# A helical minibinder against a bacterial 5'-deoxynucleotidase

The surface that this binder covered on its target, a bacterial 5'-deoxynucleotidase, was largely one helix rich in basic side chains. It extended over the following loop into the next helix, and took in a patch near the N-terminus.

Target sequence: MKETIDAYLAFMKETELLKSVLRTAWTRTGEQESTAEHSWHLALFAGIMLEQYPKLDAGRTLLMCLLHDMGEIYEGDISAALLPDSSQKYQEEYRAVHKVFSLLPEKQREHFISVWQEYEDGKTPEAKLVKALDKAETIIQHNIGKNPPDFDYDFNLQYGKPYFMEDALLEEMRSALDEETEGHLL

Starting 68-residue binder: SEERRILDRLIDELLDELDAMPPDVPESETYAAADRAVERVKANGLSPAAVLELADAFYAWLDRWRAQ

Co-folded model of the target and the binder:
């Protein structure tokens, strides 16, 4: 149907903006990572990890990875100094996803919002996995990237650690990553 | 333009509906009204840009409402 295709094309054109939202992470060649690149890499990570979690909803998990940072599409990752409490940050991110997902047909809009909200709530096994892998992907990128001279590897030793502690495989993964992070301190 | 006039009317209808709500209405109900208005924009054949503009009008209203 032409109306559906027009909505899909508009959505793809609007979400392209995520490719220009830059993170405090750098590629091996020194380019600053975009949120779109991070989200792709997270989805790939979840894709391989799902072999170890056959009872999870794989399709929902992969979509969650792609959508998890969509709240940053318009304002970027707003500094805690500008929005000091988490309620204000959530409200700003919710309005961003509500706006961009409104381009989709109503049923798909509701679905995408529900997947994004599930990630934000962090209570389902799918969301818990994605939250842990999100922190792991960030640490991986920091350990391989061409970072600024003053990059603080010590911060990453504590960054997001609780997300890995309810699962033996994730705990083992985090231990391996922390060894790599410690290697940067020597 | 005719599209501009339709969009302005749909925005005004949304804002009137929101202004008529009790001040203690759950915020989810204000989003539900915005969602219905977005569907009216689509039903009138307006562009995706009109959807985004109506959404922005709602967020401007929501900011004022939260400040009360």

Helix 2 of the binder ran past target Tyr94, His98 and Ser102 toward Glu106 and Arg109. Helix 3 laid nonpolar side chains against target Ala10 and Leu103, and paired its aspartates with target Lys99 and Arg95.

All structures and binding effects described here were predicted by computation, and none was measured. Each variant was made from, and compared with, the best design up to that point, called the parent sequence.

## The middle of the interface, around target His98 and Lys99

A57S, in helix 3, was predicted to be harmless but brought no gain. Neither alanine nor serine kept a lasting contact with the target, and the parent sequence stood.

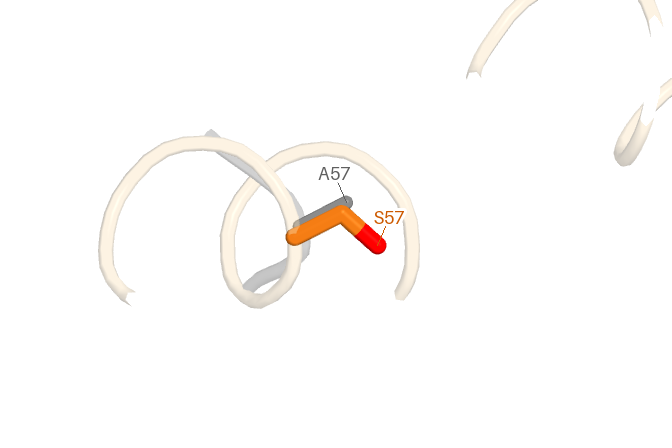
The A57S site, with the old side chain gray and the new one orange; target residues, blue in other close-ups, are too distant to appear. The close-ups each come from a single predicted structure, whose polar contacts are dashed; the text counts only contacts that most of the models share.

Y59F, also in helix 3, left predicted binding about the same and was not kept. The tyrosine had rested against target Arg95, His98 and Lys99, hydrogen bonding to the histidine and to the backbone of the other two. Phenylalanine retained only the packing against Arg95, so those bonds apparently offered little net benefit.

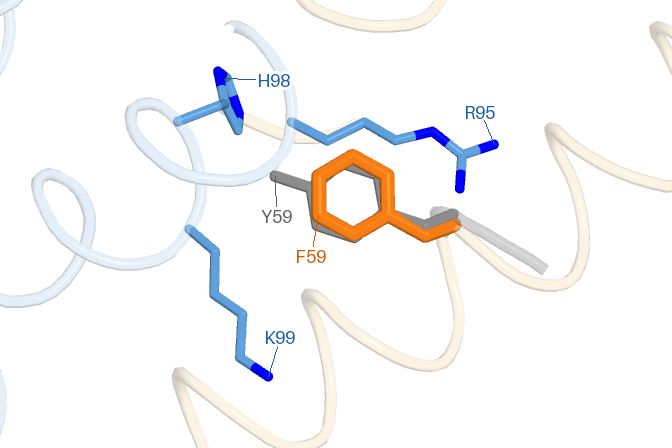
Y59F beside target Arg95, His98 and Lys99.

In helix 2, Y31M was computed to be favorable and entered the parent sequence. Methionine kept the ring's contact with target Tyr94 but lost His98, while binder Tyr59 gave up its bonds to the target backbone and its packing against Lys99. These losses did not explain the gain.

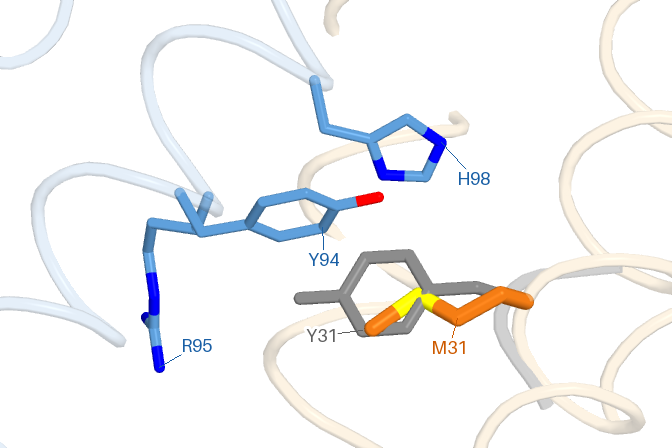
Y31M with target Tyr94, Arg95 and His98.

A55N was computed to be neutral and was not adopted. Alanine and asparagine both leaned on target Lys99 from helix 3, and the amide found no new partner.

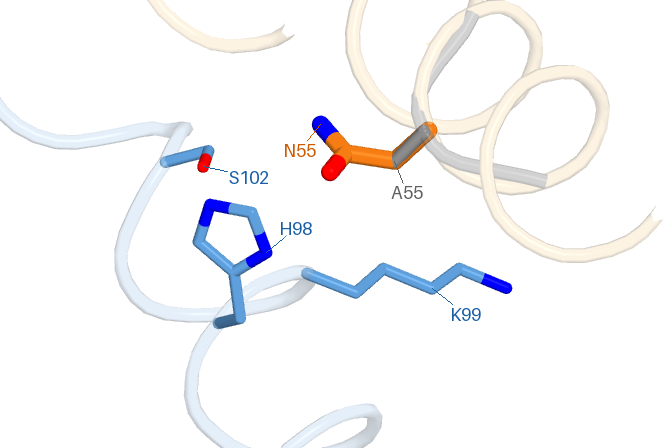
A55N near target His98, Lys99 and Ser102.

Next door, D56N was predicted to weaken binding greatly. The salt bridge to target Lys99 became a hydrogen bond. Since the two side chains are nearly the same shape, the negative charge was probably what mattered.

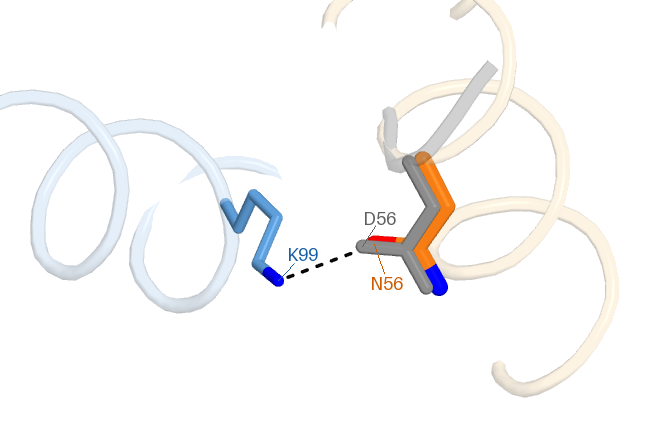
D56N opposite target Lys99.

The combination of M31Y, A50S and Y59D was superior by the score and became the parent sequence. The restored Tyr31 lay against target Tyr94, Arg95 and His98, while position 50, in helix 3, had no stable contact before or after. Asp59 gave up the tyrosine's interactions with His98, but stayed against target Arg95 and made a backbone hydrogen bond to it. Elsewhere, binder Val38 gained packing with target Ser102, and binder Arg66 lost a hydrogen bond to target Gln91. An acid plausibly suited this basic surface, though no single mutation could be credited.

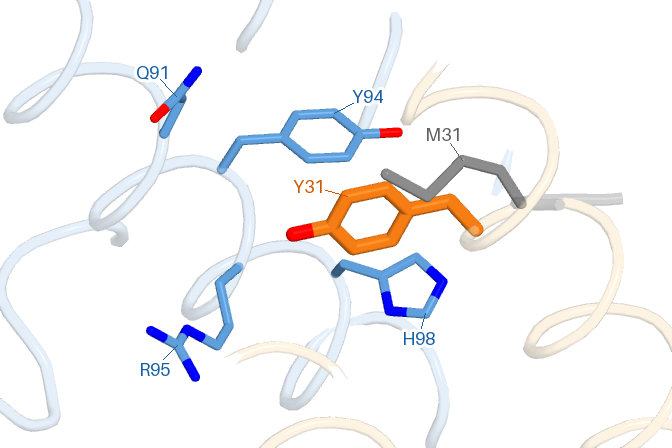
M31Y among target Gln91, Tyr94, Arg95 and His98.

## The target loop and its flanking helices

Together, E39Y, K42F and L62Q were predicted to be harmful. In helix 2, Lys42 had hydrogen bonded to the backbone of target Ser102 and Leu104; phenylalanine, whose side chain has no donor, only grazed that region. Tyr39 merely brushed target Glu106, where the glutamate had packed, and binder Tyr31 came off target Arg95. Position 62, in helix 3, stayed at the fringe of Arg95. The lost lysine bonds were a plausible cause, but were not isolated here.

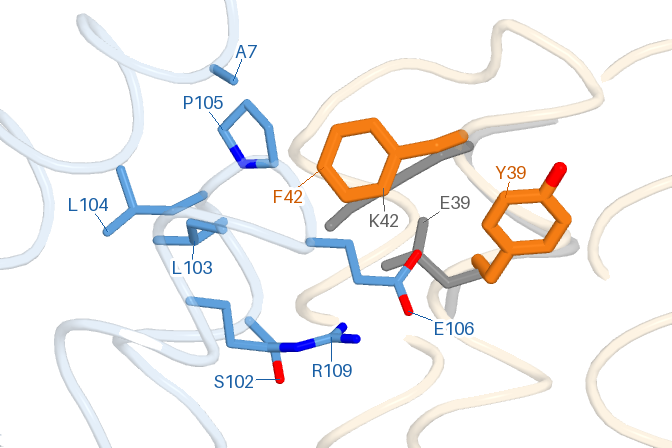
K42F and E39Y by target Ser102, Leu104, Pro105 and Glu106.

V51I made no appreciable difference to the score, so valine stayed. Both side chains reached from helix 3 to target Ser102 and Leu103, suggesting room for an extra carbon but no reward for it.

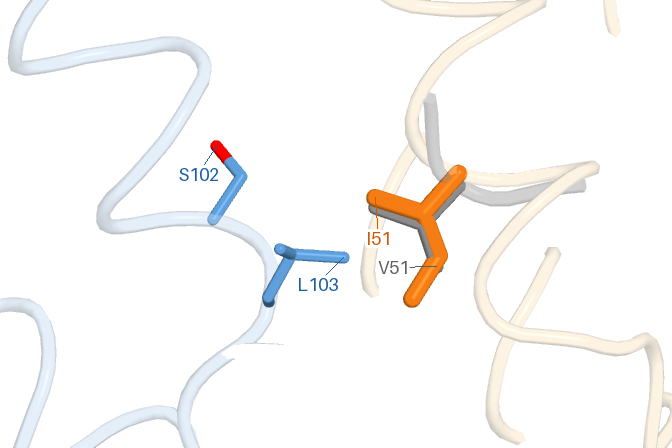
V51I against target Ser102 and Leu103.

A variant carrying D35A, E39H and D59E was far inferior by the score. It could not be placed reliably on the target, so its contacts were unknown. In the parent sequence, Asp35 of helix 2 had hydrogen bonded to target His98 and formed a salt bridge with Arg109, neither of which an alanine side chain can do. The changes facing target Glu106 and Arg95 may also have contributed.

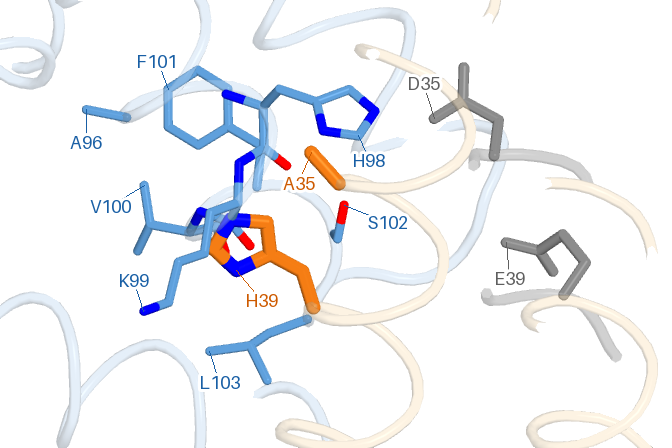
E39H and D35A, with the variant laid onto the earlier design's pose, near target His98, Lys99 and Ser102.

A55V was predicted to strengthen binding and was carried forward. Like alanine, valine sat against target Lys99. Around it, binder Phe58 gained packing with target His98 and binder Arg66 with target Gln91, although Tyr31 lost its contact with target Arg95. A compact, branched, nonpolar group may have seated helix 3 in a way that alanine and asparagine had not.

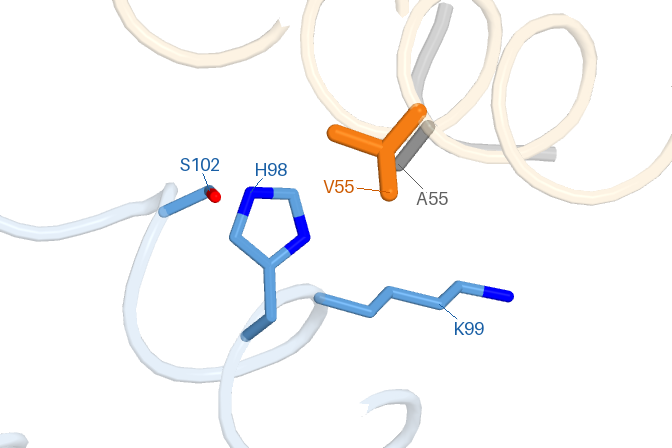
A55V near target His98, Lys99 and Ser102.

The charge reversal K42D was computed to be highly unfavorable. Aspartate lost the bonds to the backbone of target Ser102 and Leu104 and found nothing lasting in their place. The binder shifted, separating its Asp35 from target Arg109 and its Arg66 from target Gln91. Carbonyls exposed at a helix end welcome a positive donor, which could explain why neither aspartate nor phenylalanine reproduced the lysine's bonds.

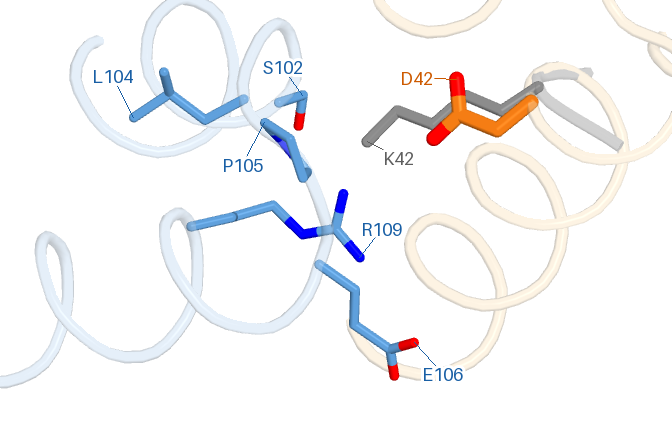
K42D with target Ser102, Leu104, Pro105, Glu106 and Arg109.

## Along the face of binder helix 3

Combining A34G, L52M and L62Y was predicted to be very harmful. Glycine removed a faint contact with target His98 and may have loosened helix 2. Met52 kept the leucine's contacts with target Lys99 and Leu103 and added Glu14, while Tyr62 pressed more fully against target Arg95. Binder Asp59 exchanged packing for a salt bridge with that arginine, and binder Glu27 gained a hydrogen bond to target Gln91. Binder Arg66, however, lost both Gln91 and a salt bridge to target Glu92. New contacts were thus no guarantee of improvement, and the blame could not be apportioned.

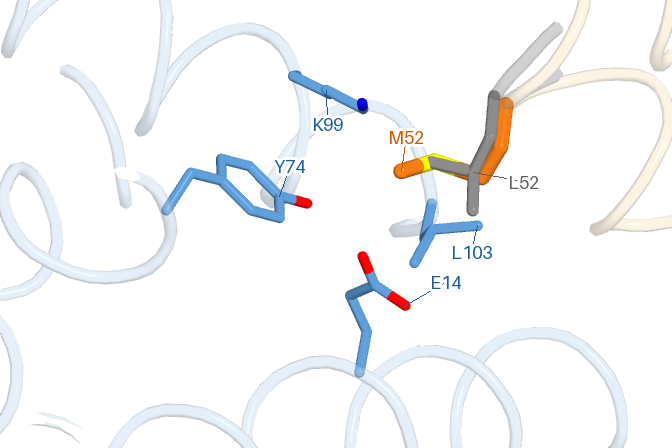
L52M among target Glu14, Tyr74, Lys99 and Leu103.

With D59W, binding was predicted to weaken sharply. Where aspartate had engaged only target Arg95, the indole spread over Tyr94, Arg95 and His98 and hydrogen bonded to the histidine. Meanwhile binder Tyr31 lost His98, and binder Arg66 lost target Gln91. Removing the charge and disturbing these neighbors probably outweighed the added surface.

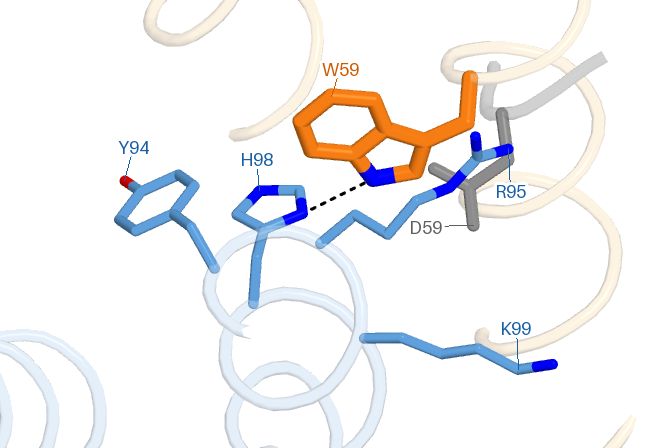
D59W with target Tyr94, Arg95, His98 and Lys99.

V55M was inferior by the score. Methionine reached target His98 as well as Lys99, and binder Leu52 picked up target Glu14, but the binder's Phe58 and Arg66 lost the packing that had arrived with valine. The longer chain may have competed with Phe58 for the histidine.

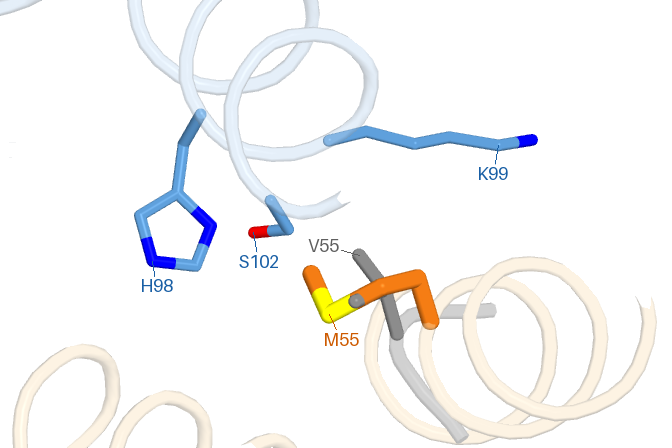
V55M beside target His98, Lys99 and Ser102.

## The rims, by target Ala10, Glu106 and Gln91

P48W, V51L and D56E, all in helix 3, were jointly computed to be strongly unfavorable. No trustworthy arrangement of the complex emerged. The original residues had met target Ala10, the Ser102 and Leu103 pair, and Lys99, respectively. Added bulk or altered reach could have spoiled the fit, but the cause remained unresolved.

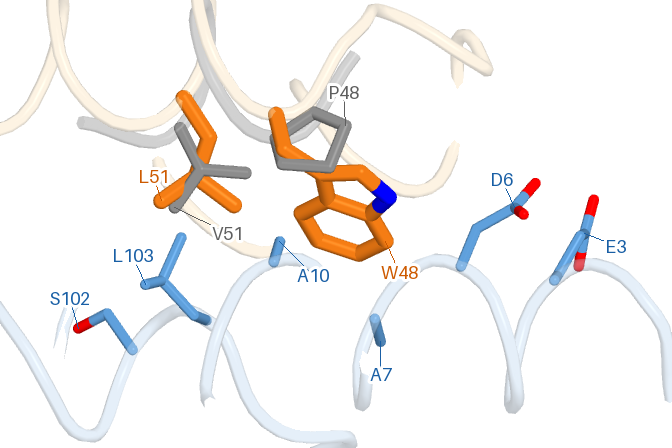
P48W and V51L near target Ala7, Ala10, Ser102 and Leu103.

On its own, E39H was predicted to be harmful. Binder Glu39 had lain against target Glu106 despite their like charges. Histidine held no stable contact, and binder Asp35 lost its packing with target Arg109. Relieving the apparent repulsion seemingly cost more than it returned.

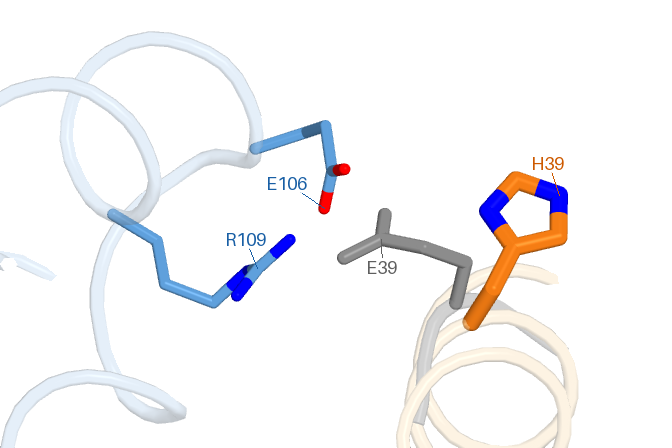
E39H facing target Glu106 and Arg109.

P48K, near the beginning of helix 3, was computed to be unfavorable. Lysine preserved the proline's contact with target Ala10 and added Ala7, so the contacts did not account for the decline. Proline's rigidity may have suited the start of the helix.

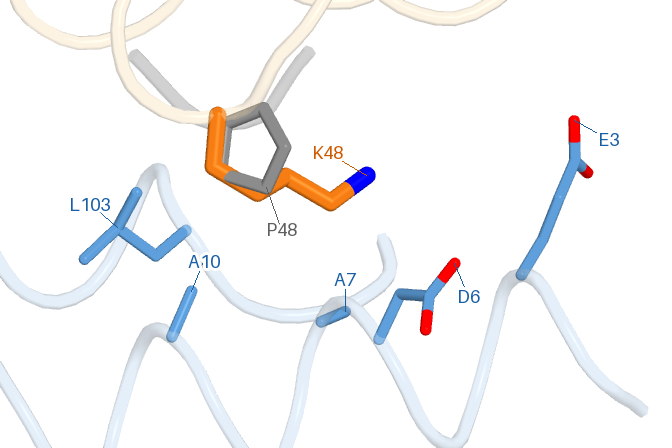
P48K beside target Asp6, Ala7, Ala10 and Leu103.

D59N was predicted to weaken binding substantially. The binder adopted a different pose, with the packing and backbone hydrogen bond of position 59 transferred from target Arg95 to Gln91. As with tryptophan, the charge was gone, suggesting that it had helped to hold the binder in register.

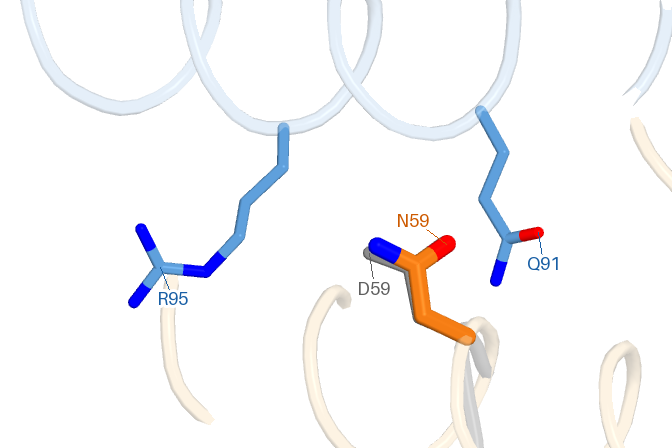
D59N, with the old binder laid onto the new pose, near target Gln91 and Arg95.

## The whole interface

The best design carried A50S, A55V and Y59D. It was far superior to the starting binder by the score, and its interface was predicted with confidence.

Final sequence: SEERRILDRLIDELLDELDAMPPDVPESETYAAADRAVERVKANGLSPASVLELVDAFDAWLDRWRAQ

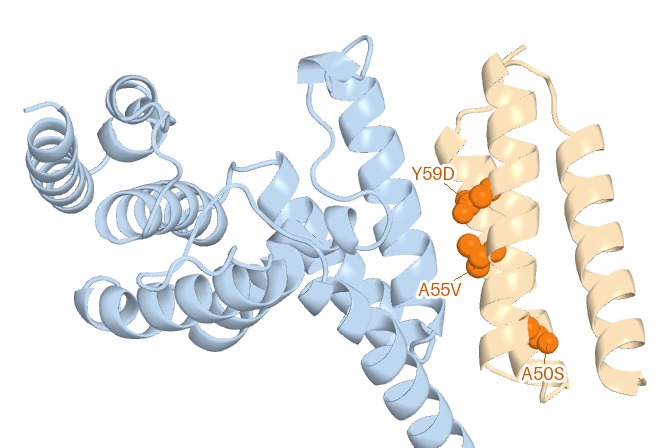
The final complex, with the target pale blue, the binder pale orange and the side chains changed from the start as orange spheres.

The predictions favored a binder that answered this basic surface with aspartates: Asp56 for target Lys99, Asp59 and Asp63 for Arg95, and Asp35 for His98 and Arg109. The evidence was clearest at positions 56 and 59, where even asparagine was very costly; Asp35 was never changed alone, and Asp63 was untested. Lys42 was favored as a positive donor to the target backbone at the loop, and Glu39 was worth keeping despite its acidic neighbor.

For packing, the predictions preferred a compact valine at binder position 55 and proline at 48, and accepted valine or isoleucine at 51. Binder Tyr31 and Phe58 covered target His98, although methionine had been favorable at 31 in the starting background. The changes they disfavored were neutralizing Asp56 or Asp59, reversing the charge of Lys42, and adding large side chains that gained contacts at their neighbors' expense.